The target is a DUF4806 domain-containing protein from Macrosiphini, and the sequence used may be only one domain of it: MMLDKIFNQLNNQTNSNGDSHSLNHYDIPHITNANDLNEWEDTIKDSSYLSKIAQQLSLMGGHSISETVRKLMQRLFSDTFLVDYSFIGFKGKKTFSNLRSCDLIKLAVRKVPLFQNASDNEIEKPLKSFMAQASARLKFKTKVIPSTNSENTDSEKDL
The starting binder is a minibinder of 88 residues: QPLSFKSKLLIKIMENLQSYFSSGGAADKPLSYDDLFDFDIDDEEEEEEEEDDEEISALFRLFLQSLISTSTNPKNIDFLKRFLSVYQ

The two are predicted to dock like this:
């Protein structure tokens, strides 16, 4: 469990002098498959760690709730993963709304001071839109933006 | 009569492209994939593709071709040509 390691380090640092200063950076994964998701979801089940990770993610805050949600989702999830999900599990897709990751996104947005009073609907609308666009983004991404360090044509696997 | 999700997506992308080129494309920020998808769609439900809105898809292709033919910036032309290749 990659995030159990981070969890233990946070616990060890909470008793040190200047403990808020010693919490400089958590290793937050980029989720590309179901196993990554399961490990991540297990790690963030604890509300205390959820809140600390949300605080770190809030530093990515954009100029609007919508921009912040898109940045957070891009940071956490690949489009190859997201194409299998929808917010409520529409048309046989897996459900995003019941994941701890969904709660994490909402909490991270609300930890941006400008957005502390954001409603669920204001956060969920851009979240639904981002997931619905995942197939289109993946299609254009494989044709328009080249892969890093890869010379293979049409290489979706190297992402 | 409501527009499909795909048609709404293409219209929003065209709007973002029109905005970029109306500003002269002179911003310090090059035309980028992330900026084209920087929008929300008013979406009460998710729709899977395969819509019969071929008119919107054809308009989108013609719009891209028009931008390519009138652009003088080689980087923007290369980006638009690669983007158009998805719609051939």
């Amino acid at each position: 469990m990659m995030l159990d390691k981070i969890f233990n380090q946070l616990n060890n640092q909470t008793n040190s002098n200047g403990d808020s200063h010693s919490l400089n950076h958590y290793d937050i994964p980029h989720i590309t498959n179901a196993n990554d998701l399961n490990e991540w979801e297990d790690t963030i089940k604890d509300s205390s760690y959820l809140s600390k990770i949300a605080q770190q993610l809030s530093l990515m805050g954009g100029h609007s709730i919508s921009e912040t949600v898109r940045k957070l989702m891009q940071r956490l999830f690949s489009d190859t993963f997201l194409v299998d999900y929808s917010f409520i599990g529409f048309k046989g897709k897996k459900t995003f709304s019941n994941l701890r990751s969904c709660d994490l996104i909402k909490l991270a947005v609300r930890k941006v001071p400008l957005f502390q009073n954001a409603s669920d609907n204001e956060i969920e609308k851009p979240l639904k839109s981002f997931m619905a666009q995942a197939s289109a983004r993946l299609k254009f991404k494989t044709k328009v933006i080249p892969s890093t360090n890869s010379e293979n044509t049409d290489s979706e696997k190297d992402l | 009569q409501p527009l499909s999700f795909k048609s709404k997506l293409l219209i929003k992308i065209m709007e973002n492209l029109q905005s970029y080129f109306s500003s002269g494309g002179a911003a310090d920020k090059p035309l980028s994939y992330d900026d084209l998808f920087d929008f929300d769609i008013d979406d009460e439900e998710e729709e899977e593709e395969e819509e019969d809105d071929e008119e919107i898809s054809a308009l989108f292709r013609l719009f891209l071709q028009s931008l390519i033919s009138t652009s003088t910036n080689p980087k923007n032309i290369d980006f638009l040509k690669r983007f158009l290749s998805v719609y051939q």

Every structure and every change in binding described here is computed, produced by a model that scores predicted interfaces, and none of it has been measured.

## Round 1: Phe79Asn

Would Phe79Asn likely compromise the hold of the binder on the target? Phe79 sits in the binder's fourth helix, and in the starting design it has no steady contact with the target. The mutation swaps a large aromatic side chain for a small polar one.

Unlikely; the hold probably stays about the same, so the starting design remains the running best. Asn79 finds no steady partner either. The pose shifts a little, and the binder's Val86 loses its contact with the target's Lys143. A side chain that touches nothing steadily probably has little binding to lose.

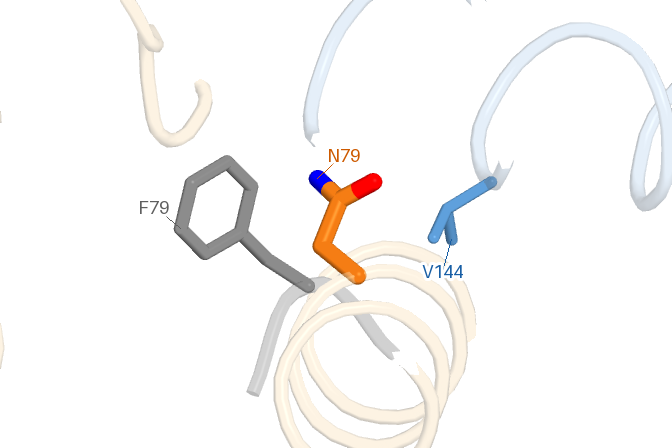
Close-up of Phe79Asn, with the old side chain in gray, the new one in orange and the target's Val144 in blue. These views use one predicted model apiece and draw its polar contacts as dashes; the discussion ignores those that don't recur across predictions.

## Round 2: Ile41Val

Does Ile41Val compromise binding relative to the running best? Ile41 lies in the loop after the second helix, where its backbone hydrogen-bonds to the target's Ser129. Valine is also hydrophobic, but one carbon shorter.

No, it's a predicted improvement, and a plain one. Ile41Val is carried forward. The backbone bond to Ser129 survives, and the Val41 side chain now rests against that same serine. As the pose shifts, the binder's Phe37 reaches Gln133, Asp40 forms a salt bridge with Lys125, and Asp43 lies against Lys128. In exchange, Asp40 gives up its hydrogen bond to Ser66 and its contact with Pro126. The slimmer side chain may let the loop sit closer, though the shift makes that hard to prove.

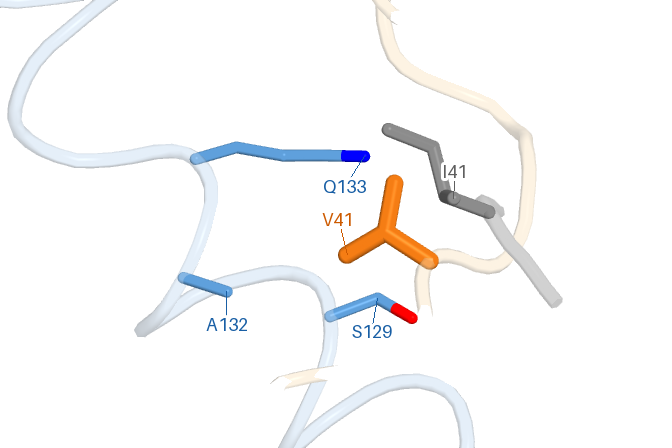
Close-up of Ile41Val, with the target's Ser129, Ala132 and Gln133 drawn.

## Round 3: Leu9Phe, Asp38Gly and Asp42Glu

Pick the right word for the binding of the variant with Leu9Phe, Asp38Gly and Asp42Glu: stronger or weaker? In the running best, Leu9 on the first helix nestles against the target's Ala136. Asp38, in the loop, makes a salt bridge with Arg70. Its neighbor Asp42 has no steady contact.

Weaker, by a large predicted margin, so none of the three is kept. The model no longer settles on a reliable arrangement, which leaves no new contacts to read. Glycine cannot keep the salt bridge to Arg70, and phenylalanine is bulkier than leucine, but this round cannot say which mutation does the damage.

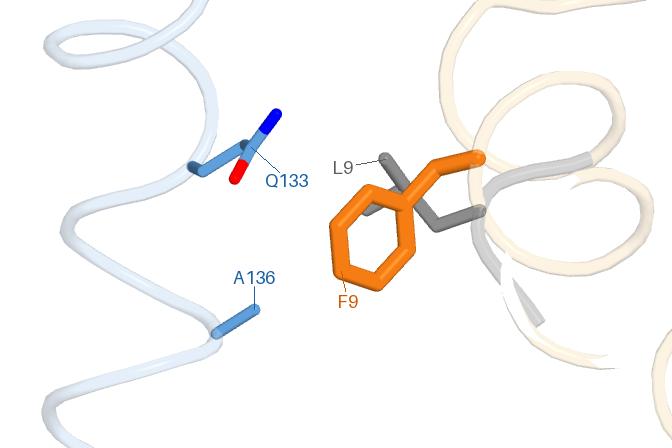
Close-up of Leu9Phe, with the target's Gln133 and Ala136 drawn.

## Round 4: Phe39Val

Would Phe39Val likely compromise the hold of the binder on the target? Phe39 is a loop residue that meets the target's Gln133 twice: its backbone hydrogen-bonds to it, and its ring lies against it.

Yes, likely compromising it, and severely. The running best stands. No trustworthy pose comes back for Val39, so its contacts are unknown. Valine could in principle make the same backbone bond, so the loss more likely comes from replacing a broad aromatic ring with a small side chain that covers less of Gln133.

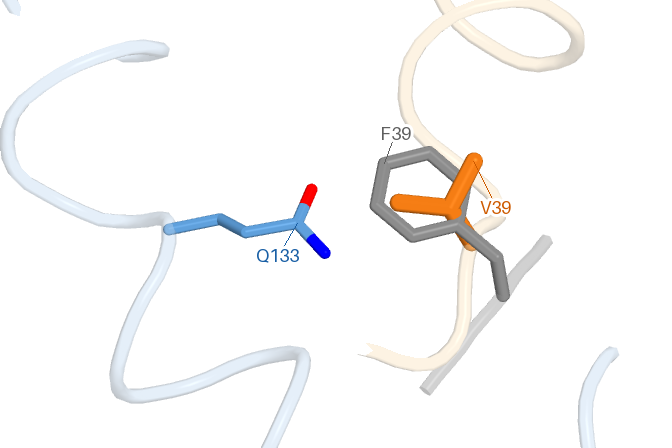
Close-up of Phe39Val, with the target's Gln133 drawn.

## Round 5: Phe5Leu, Val41Ile and Ser85Ala

Does combining Phe5Leu, Val41Ile and Ser85Ala compromise binding relative to the running best? Phe5, on the first helix, covers the target's Ala132. Val41 has its backbone bond and side-chain contact at Ser129. Ser85, on the fourth helix, only grazes Lys143.

Yes, it is predicted to compromise it badly, and all three are dropped. The interface again cannot be modelled with confidence. Val41Ile simply undoes the Round 2 mutation, so some loss is expected from that alone. The drop looks larger than that step, however, and the share owed to Phe5Leu or Ser85Ala stays open.

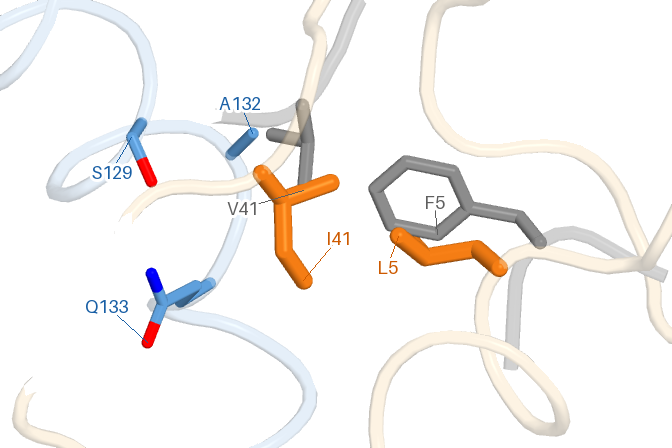
Close-up of Val41Ile and Phe5Leu, with the target's Ser129, Ala132 and Gln133 drawn.

## Round 6: Leu9Phe

Pick the right word for the Leu9Phe variant's binding: stronger or weaker? This mutation was part of Round 3 and is now tested alone. Leu9 still sits against the target's Ala136.

Weaker, again by a large predicted margin, and leucine stays. The modelled pose is too uncertain to show what Phe9 touches. The larger ring probably does not fit beside Ala136 in this arrangement of the two proteins. The result also shows that Leu9Phe is enough by itself to bring a large loss like that of Round 3, so the parts played there by Asp38Gly and Asp42Glu remain unknown.

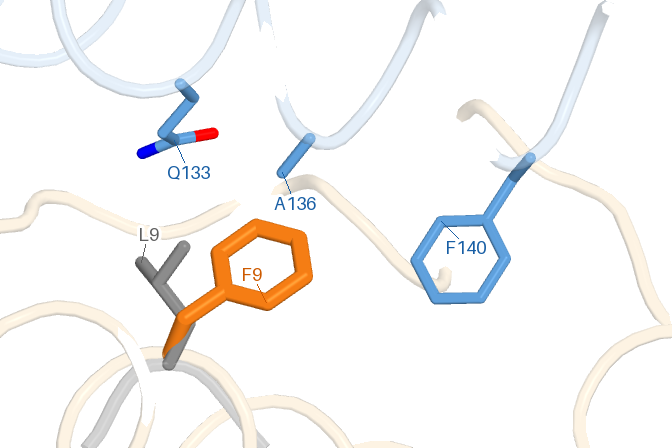
Close-up of Leu9Phe tested alone, with the target's Gln133, Ala136 and Phe140 drawn.

## Round 7: Glu46Asn

Would Glu46Asn likely compromise the hold of the binder on the target? Glu46 is a busy loop residue in the running best. Its backbone hydrogen-bonds to the target's Lys91, its side chain forms a salt bridge with Lys93, and it also touches Ala132.

Yes, likely compromising it, by a plain margin, so glutamate stays. Asn46 does little more than brush Phe90 and Lys91. The pose shifts, and the binder's Asp40 gains a salt bridge with Arg70 but loses its contact with Lys125, while Phe37 leaves Gln133. Lys6 also moves away from the like-charged Lys139, which ought to help but does not rescue the variant. Asparagine carries no charge, so it cannot replace the salt bridge to Lys93.

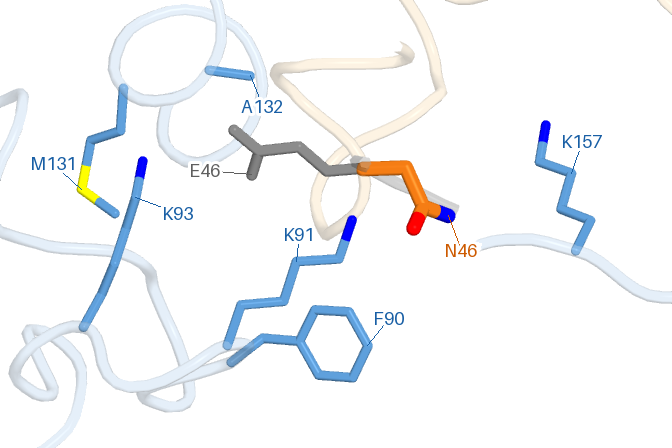
Close-up of Glu46Asn, with the target's Phe90, Lys91, Lys93, Met131, Ala132 and Lys157 drawn.

## Round 8: Phe5Tyr, Glu44Asp and Glu46Gly

Does the trio Phe5Tyr, Glu44Asp and Glu46Gly compromise binding relative to the running best? Phe5 covers the target's Ala132, Glu44 leans on Phe90, and Glu46 has the contacts with Lys91, Lys93 and Ala132 described in Round 7.

Yes, the prediction is plainly worse, and the trio is discarded. No dependable pose emerges. Glycine has no side chain with which to answer the charge of Lys93, which agrees with the loss seen for Glu46Asn. Even so, the other two mutations were never separated from it.

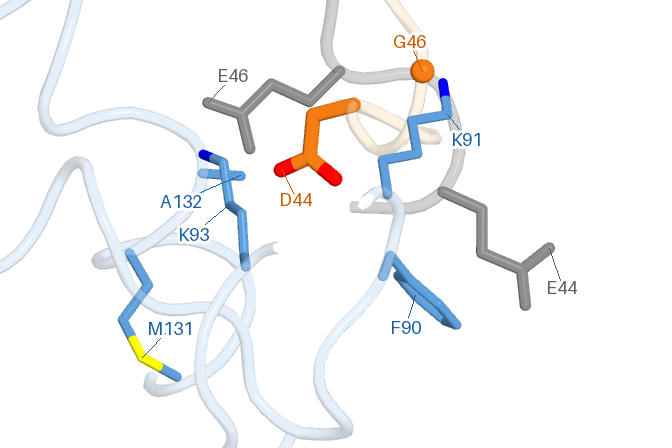
Close-up of Glu46Gly and Glu44Asp, the variant laid onto the earlier design's pose, with the target's Phe90, Lys91, Lys93, Met131 and Ala132 drawn.

## Round 9: Lys6Val, Phe37Asn and Val86Phe

Pick the right word for the binding of the Lys6Val, Phe37Asn and Val86Phe variant: stronger or weaker? Lys6 sits uncomfortably close to the target's Lys139, a like charge. Phe37, on the second helix, spans Gln133, Ala136, Arg137 and Phe140. Val86, on the fourth helix, touches Lys139, Phe140 and Lys143.

Weaker, by a large predicted margin, and nothing is carried forward. The model gives no arrangement worth reading in detail. Phe37Asn is a likely contributor, since a small polar side chain cannot cover the surface that the phenylalanine ring did. The round does not isolate it.

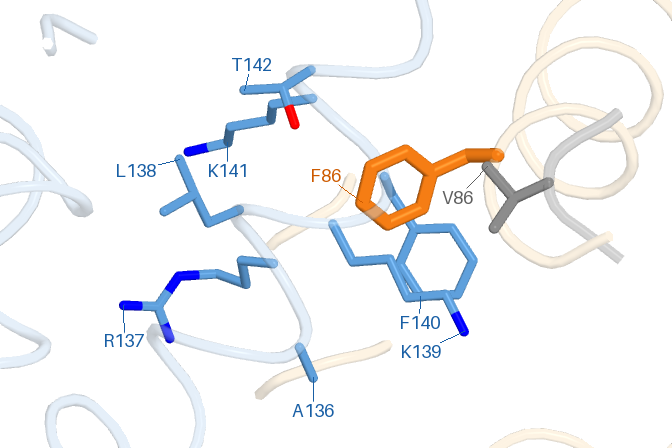
Close-up of Val86Phe, the variant laid onto the earlier design's pose, with the target's Ala136, Arg137, Leu138, Lys139, Phe140, Lys141 and Thr142 drawn.

## Round 10: Asp43Met, Glu44Trp and Phe83Leu

Would Asp43Met, Glu44Trp and Phe83Leu together likely compromise the hold of the binder on the target? In the loop, Asp43 touches the target's Lys128 and Glu44 touches Phe90. On the fourth helix, Phe83 meets Phe140.

Yes, likely compromising it, by a plain margin, so the running best is unchanged. Met43 now touches Ala132, Trp44 has no steady contact, and Leu83 reaches both Phe140 and Val144. In the shifted pose, Phe5 gains Gln133, Ile13 gains Phe140, and the Tyr33 side chain hydrogen-bonds to the backbone of Arg137. Phe37 loses Gln133, and Asp40 loses Lys125 along with its salt bridge. One plausible cost is Trp44, a large hydrophobic side chain left without a partner.

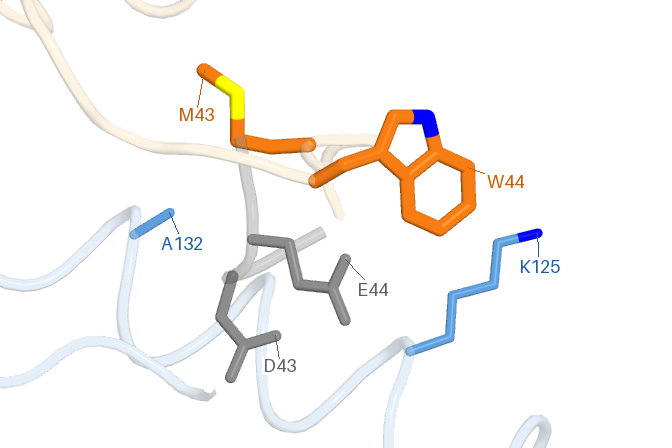
Close-up of Asp43Met and Glu44Trp, the old binder laid onto the new pose, with the target's Lys125 and Ala132 drawn.

## Round 11: Tyr33Glu, Asp43Val and Phe83Leu

Does the set Tyr33Glu, Asp43Val and Phe83Leu compromise binding relative to the running best? Tyr33, on the second helix, touches the target's Phe140, as does Phe83 on the fourth. Asp43 touches Lys128.

No, it's a predicted improvement, and a large one. All three mutations join Ile41Val in the new running best. Glu33 now lies along Lys141, Val43 stays on Lys128, and Leu83 stays on Phe140. Elsewhere Phe5 reaches Gln133, Leu36 reaches Phe140, and Asp40 hydrogen-bonds to Ser66. Lys6 is no longer crowded by Lys139, while Phe37 loses Gln133 and Asp40 loses Lys125. Placing a negative charge beside Lys141 probably helps, but the three mutations arrive together and the credit cannot be divided. Phe83Leu also featured in Round 10, so it does not guarantee a gain.

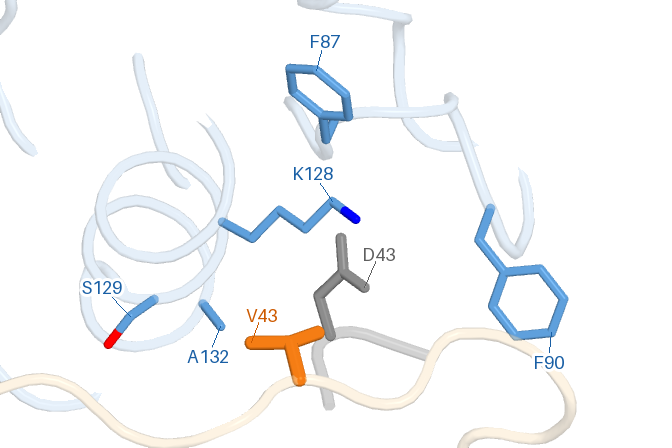
Close-up of Asp43Val, with the target's Phe87, Phe90, Lys128, Ser129 and Ala132 drawn.

## Round 12: Leu9Phe

Pick the right word for the Leu9Phe variant's binding in this new background: stronger or weaker? Leu9 now rests on the target's Gln133 rather than Ala136.

Neither; the two are predicted to be about equal, and leucine is kept. Phe9 touches both Gln133 and Ala136, and the binder's Glu33 picks up a contact with Phe140. The same mutation was costly in Round 6, so the altered pose probably leaves more room for the ring.

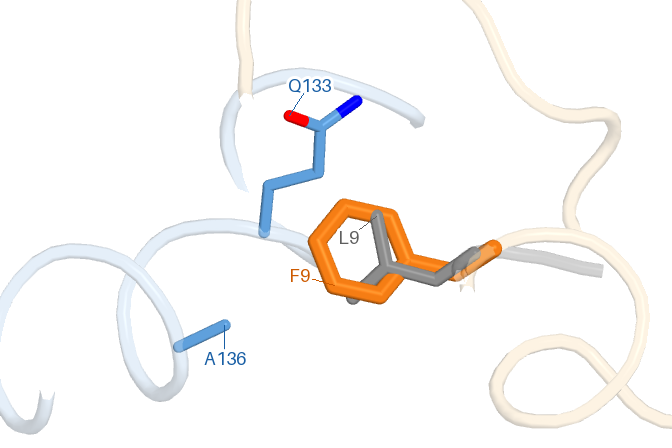
Close-up of Leu9Phe in the newer background, with the target's Gln133 and Ala136 drawn.

## Round 13: Ser85Asp

Would Ser85Asp likely compromise the hold of the binder on the target? Ser85, on the fourth helix, lies against the target's Lys143, and the mutation puts a negative charge next to that positive one.

Yes, likely compromising it, and by a large margin, so serine stays. Yet Asp85 keeps its place on Lys143 and adds a salt bridge to it, and Val43 gains a contact with Ser129. These contacts do not explain the loss. The lesson is that a new salt bridge in a model is no promise of better predicted binding.

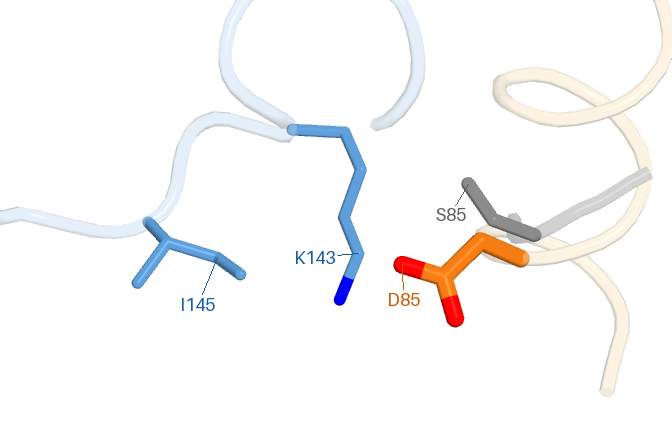
Close-up of Ser85Asp, with the target's Lys143 and Ile145 drawn.

## Round 14: Leu9Tyr, Glu33Lys and Asp42Gln

Does the combination of Leu9Tyr, Glu33Lys and Asp42Gln compromise binding relative to the running best? Leu9 touches the target's Gln133, Glu33 lies along Lys141, and Asp42 now has a salt bridge with Lys125.

Yes, the predicted loss is large, and none of the three is kept. Tyr9 touches Gln133 and Ala136, Lys33 moves to Phe140, and Gln42 has no steady contact. Asp40 gains Ser129, and the Arg82 side chain hydrogen-bonds to the backbone of Phe140. Against that, Leu36 loses Phe140, and Phe37 loses Ala136 and Arg137. Two of the mutations remove negative charge facing target lysines, and one of them adds a positive charge, which is a likely but unisolated cause.

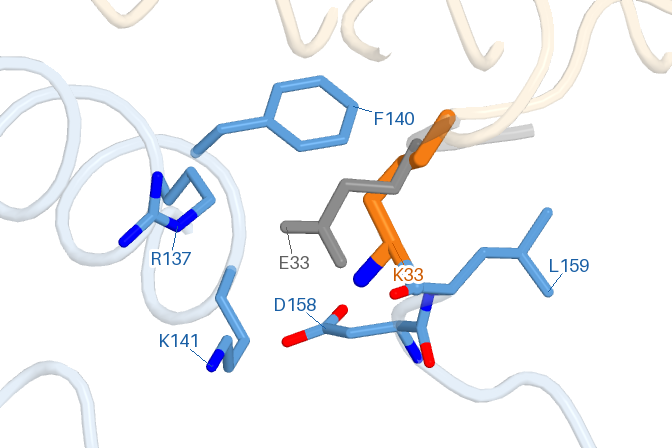
Close-up of Glu33Lys, with the target's Arg137, Phe140, Lys141, Asp158 and Leu159 drawn.

## Round 15: Glu45Val, Leu83Met and Val86Pro

Pick the right word for the binding of the Glu45Val, Leu83Met and Val86Pro variant: stronger or weaker? Glu45, in the loop, touches the target's Ile88. On the fourth helix, Leu83 covers Phe140 and Val86 touches Lys139 and Lys143.

Weaker, by a large predicted margin, and the running best holds. Val45 has no steady contact, Met83 stays on Phe140, and Pro86 keeps only Lys139. Leu36, Phe79 and Arg82 all lose Phe140, though Tyr87 gains it, and Lys6 is again close to the like-charged Lys139. Proline tends to disrupt helices, so Val86Pro may be what disturbs this one, but the round does not test it alone.

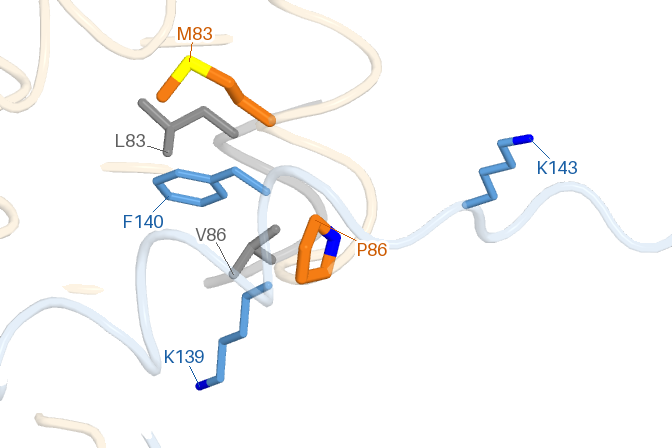
Close-up of Val86Pro and Leu83Met, with the target's Lys139, Phe140 and Lys143 drawn.

## Round 16: Phe39His

Would Phe39His likely compromise the hold of the binder on the target? Phe39 still holds the target's Gln133 through a backbone hydrogen bond.

Unlikely; the hold probably stays about the same, and phenylalanine is retained. His39 makes the same backbone bond, and Glu33 gains a contact with Phe140. Histidine is also an aromatic ring, which may be why it is tolerated where the smaller, non-aromatic valine of Round 4 was not, although the background has changed since then.

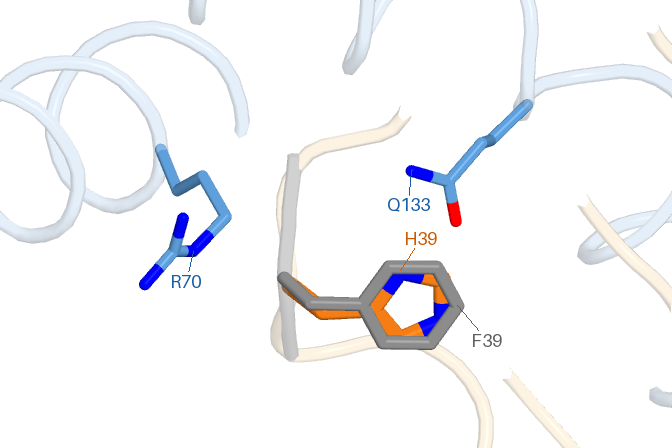
Close-up of Phe39His, with the target's Arg70 and Gln133 drawn.

## Round 17: Phe37Ile, Asp40Asn and Glu45Arg

Does joining Phe37Ile, Asp40Asn and Glu45Arg compromise binding relative to the running best? Phe37 covers the target's Ala136, Arg137 and Phe140. Asp40 hydrogen-bonds to Ser66, forms a salt bridge with Arg70 and touches Pro126. Glu45 touches Ile88.

Yes, it is predicted to compromise it by a large margin, and all three are rejected. Ile37 touches Arg70 and Arg137 but not Phe140. Asn40 turns to Gln133, and Arg45 to Ala132. The pose shifts: Phe39 loses its backbone bond to Gln133, Asp42 trades its salt bridge with Lys125 for a hydrogen bond to Ser66, and Val43 swaps Lys128 for a backbone bond to Ser129. Glu33 does gain Phe140. Neutral asparagine cannot form the salt bridge to Arg70, which probably accounts for part of the loss.

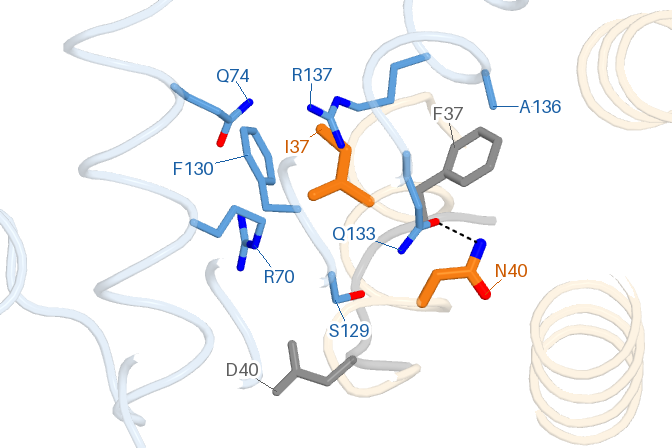
Close-up of Phe37Ile and Asp40Asn, with the target's Arg70, Gln74, Ser129, Phe130, Gln133, Ala136 and Arg137 drawn.

## Round 18: Asp38Gly

Pick the right word for the Asp38Gly variant's binding: stronger or weaker? Asp38, in the loop, has a salt bridge with the target's Arg70. The mutation last appeared inside the Round 3 bundle and now stands alone.

Stronger, by a plain predicted margin, and Asp38Gly is carried forward. Gly38 holds Arg70 through a backbone hydrogen bond instead. Glu33 gains Phe140, while Arg82 loses Lys143. Asp40 still pairs with Arg70, so the arginine probably does not need a second acidic partner.

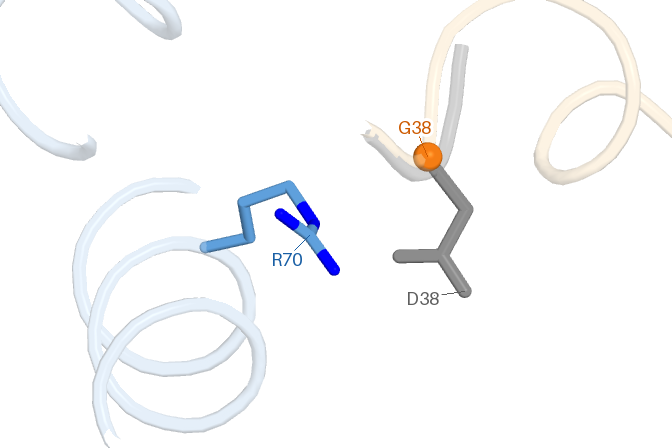
Close-up of Asp38Gly, with the target's Arg70 drawn.

## What does this target want from a binder?

The overall best design carries Tyr33Glu, Asp38Gly, Ile41Val, Asp43Val and Phe83Leu, and is predicted to bind far better than the start: QPLSFKSKLLIKIMENLQSYFSSGGAADKPLSEDDLFGFDVDVEEEEEEEEDDEEISALFRLFLQSLISTSTNPKNIDFLKRLLSVYQ

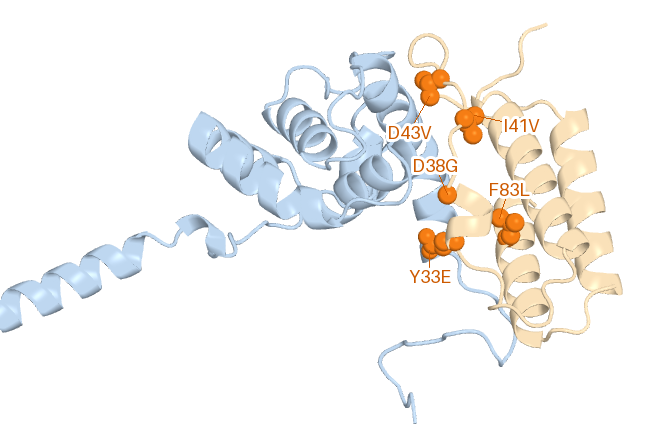
The whole final complex, with the target in pale blue, the binder in pale orange and the side chains that differ from the start as orange spheres.

The predictions favor a hydrophobic core around the target's Phe140, flanked by acidic side chains that meet its many lysines and arginines. In the final model, Leu36, Phe37, Phe79, Arg82 and Leu83 all touch Phe140. Phe37 looks worth keeping, since asparagine and isoleucine both appear only in losing bundles. Leu83 belongs to the best design but also to one losing set, so its own value is unsettled. Position 79 tolerated asparagine at the start, but was not retested once it had reached Phe140.

On the first helix, Phe5 and Leu9 are the safe choices beside Ala132 and Gln133. Phenylalanine at position 9 was costly in one background and neutral in another, so its effect depends on the pose.

In the loop, the predictions favor an aromatic ring at position 39, valine at 41 and glycine at 38. They also favor acidic residues at 40 and 46: losing the charge at 46 hurt on its own, while at 40 the evidence comes from a bundle. Glu33 and Val43 arrived together in a large gain, and lysine at 33 fell within a large loss.

What should be avoided? Positive charge facing the target's lysines is a poor bet, as is proline in the fourth helix, though both were seen only in combination. Aspartate at position 85 is disfavored on its own evidence, despite its salt bridge. Acidic side chains therefore seem to help at particular places, not wherever a lysine happens to be near.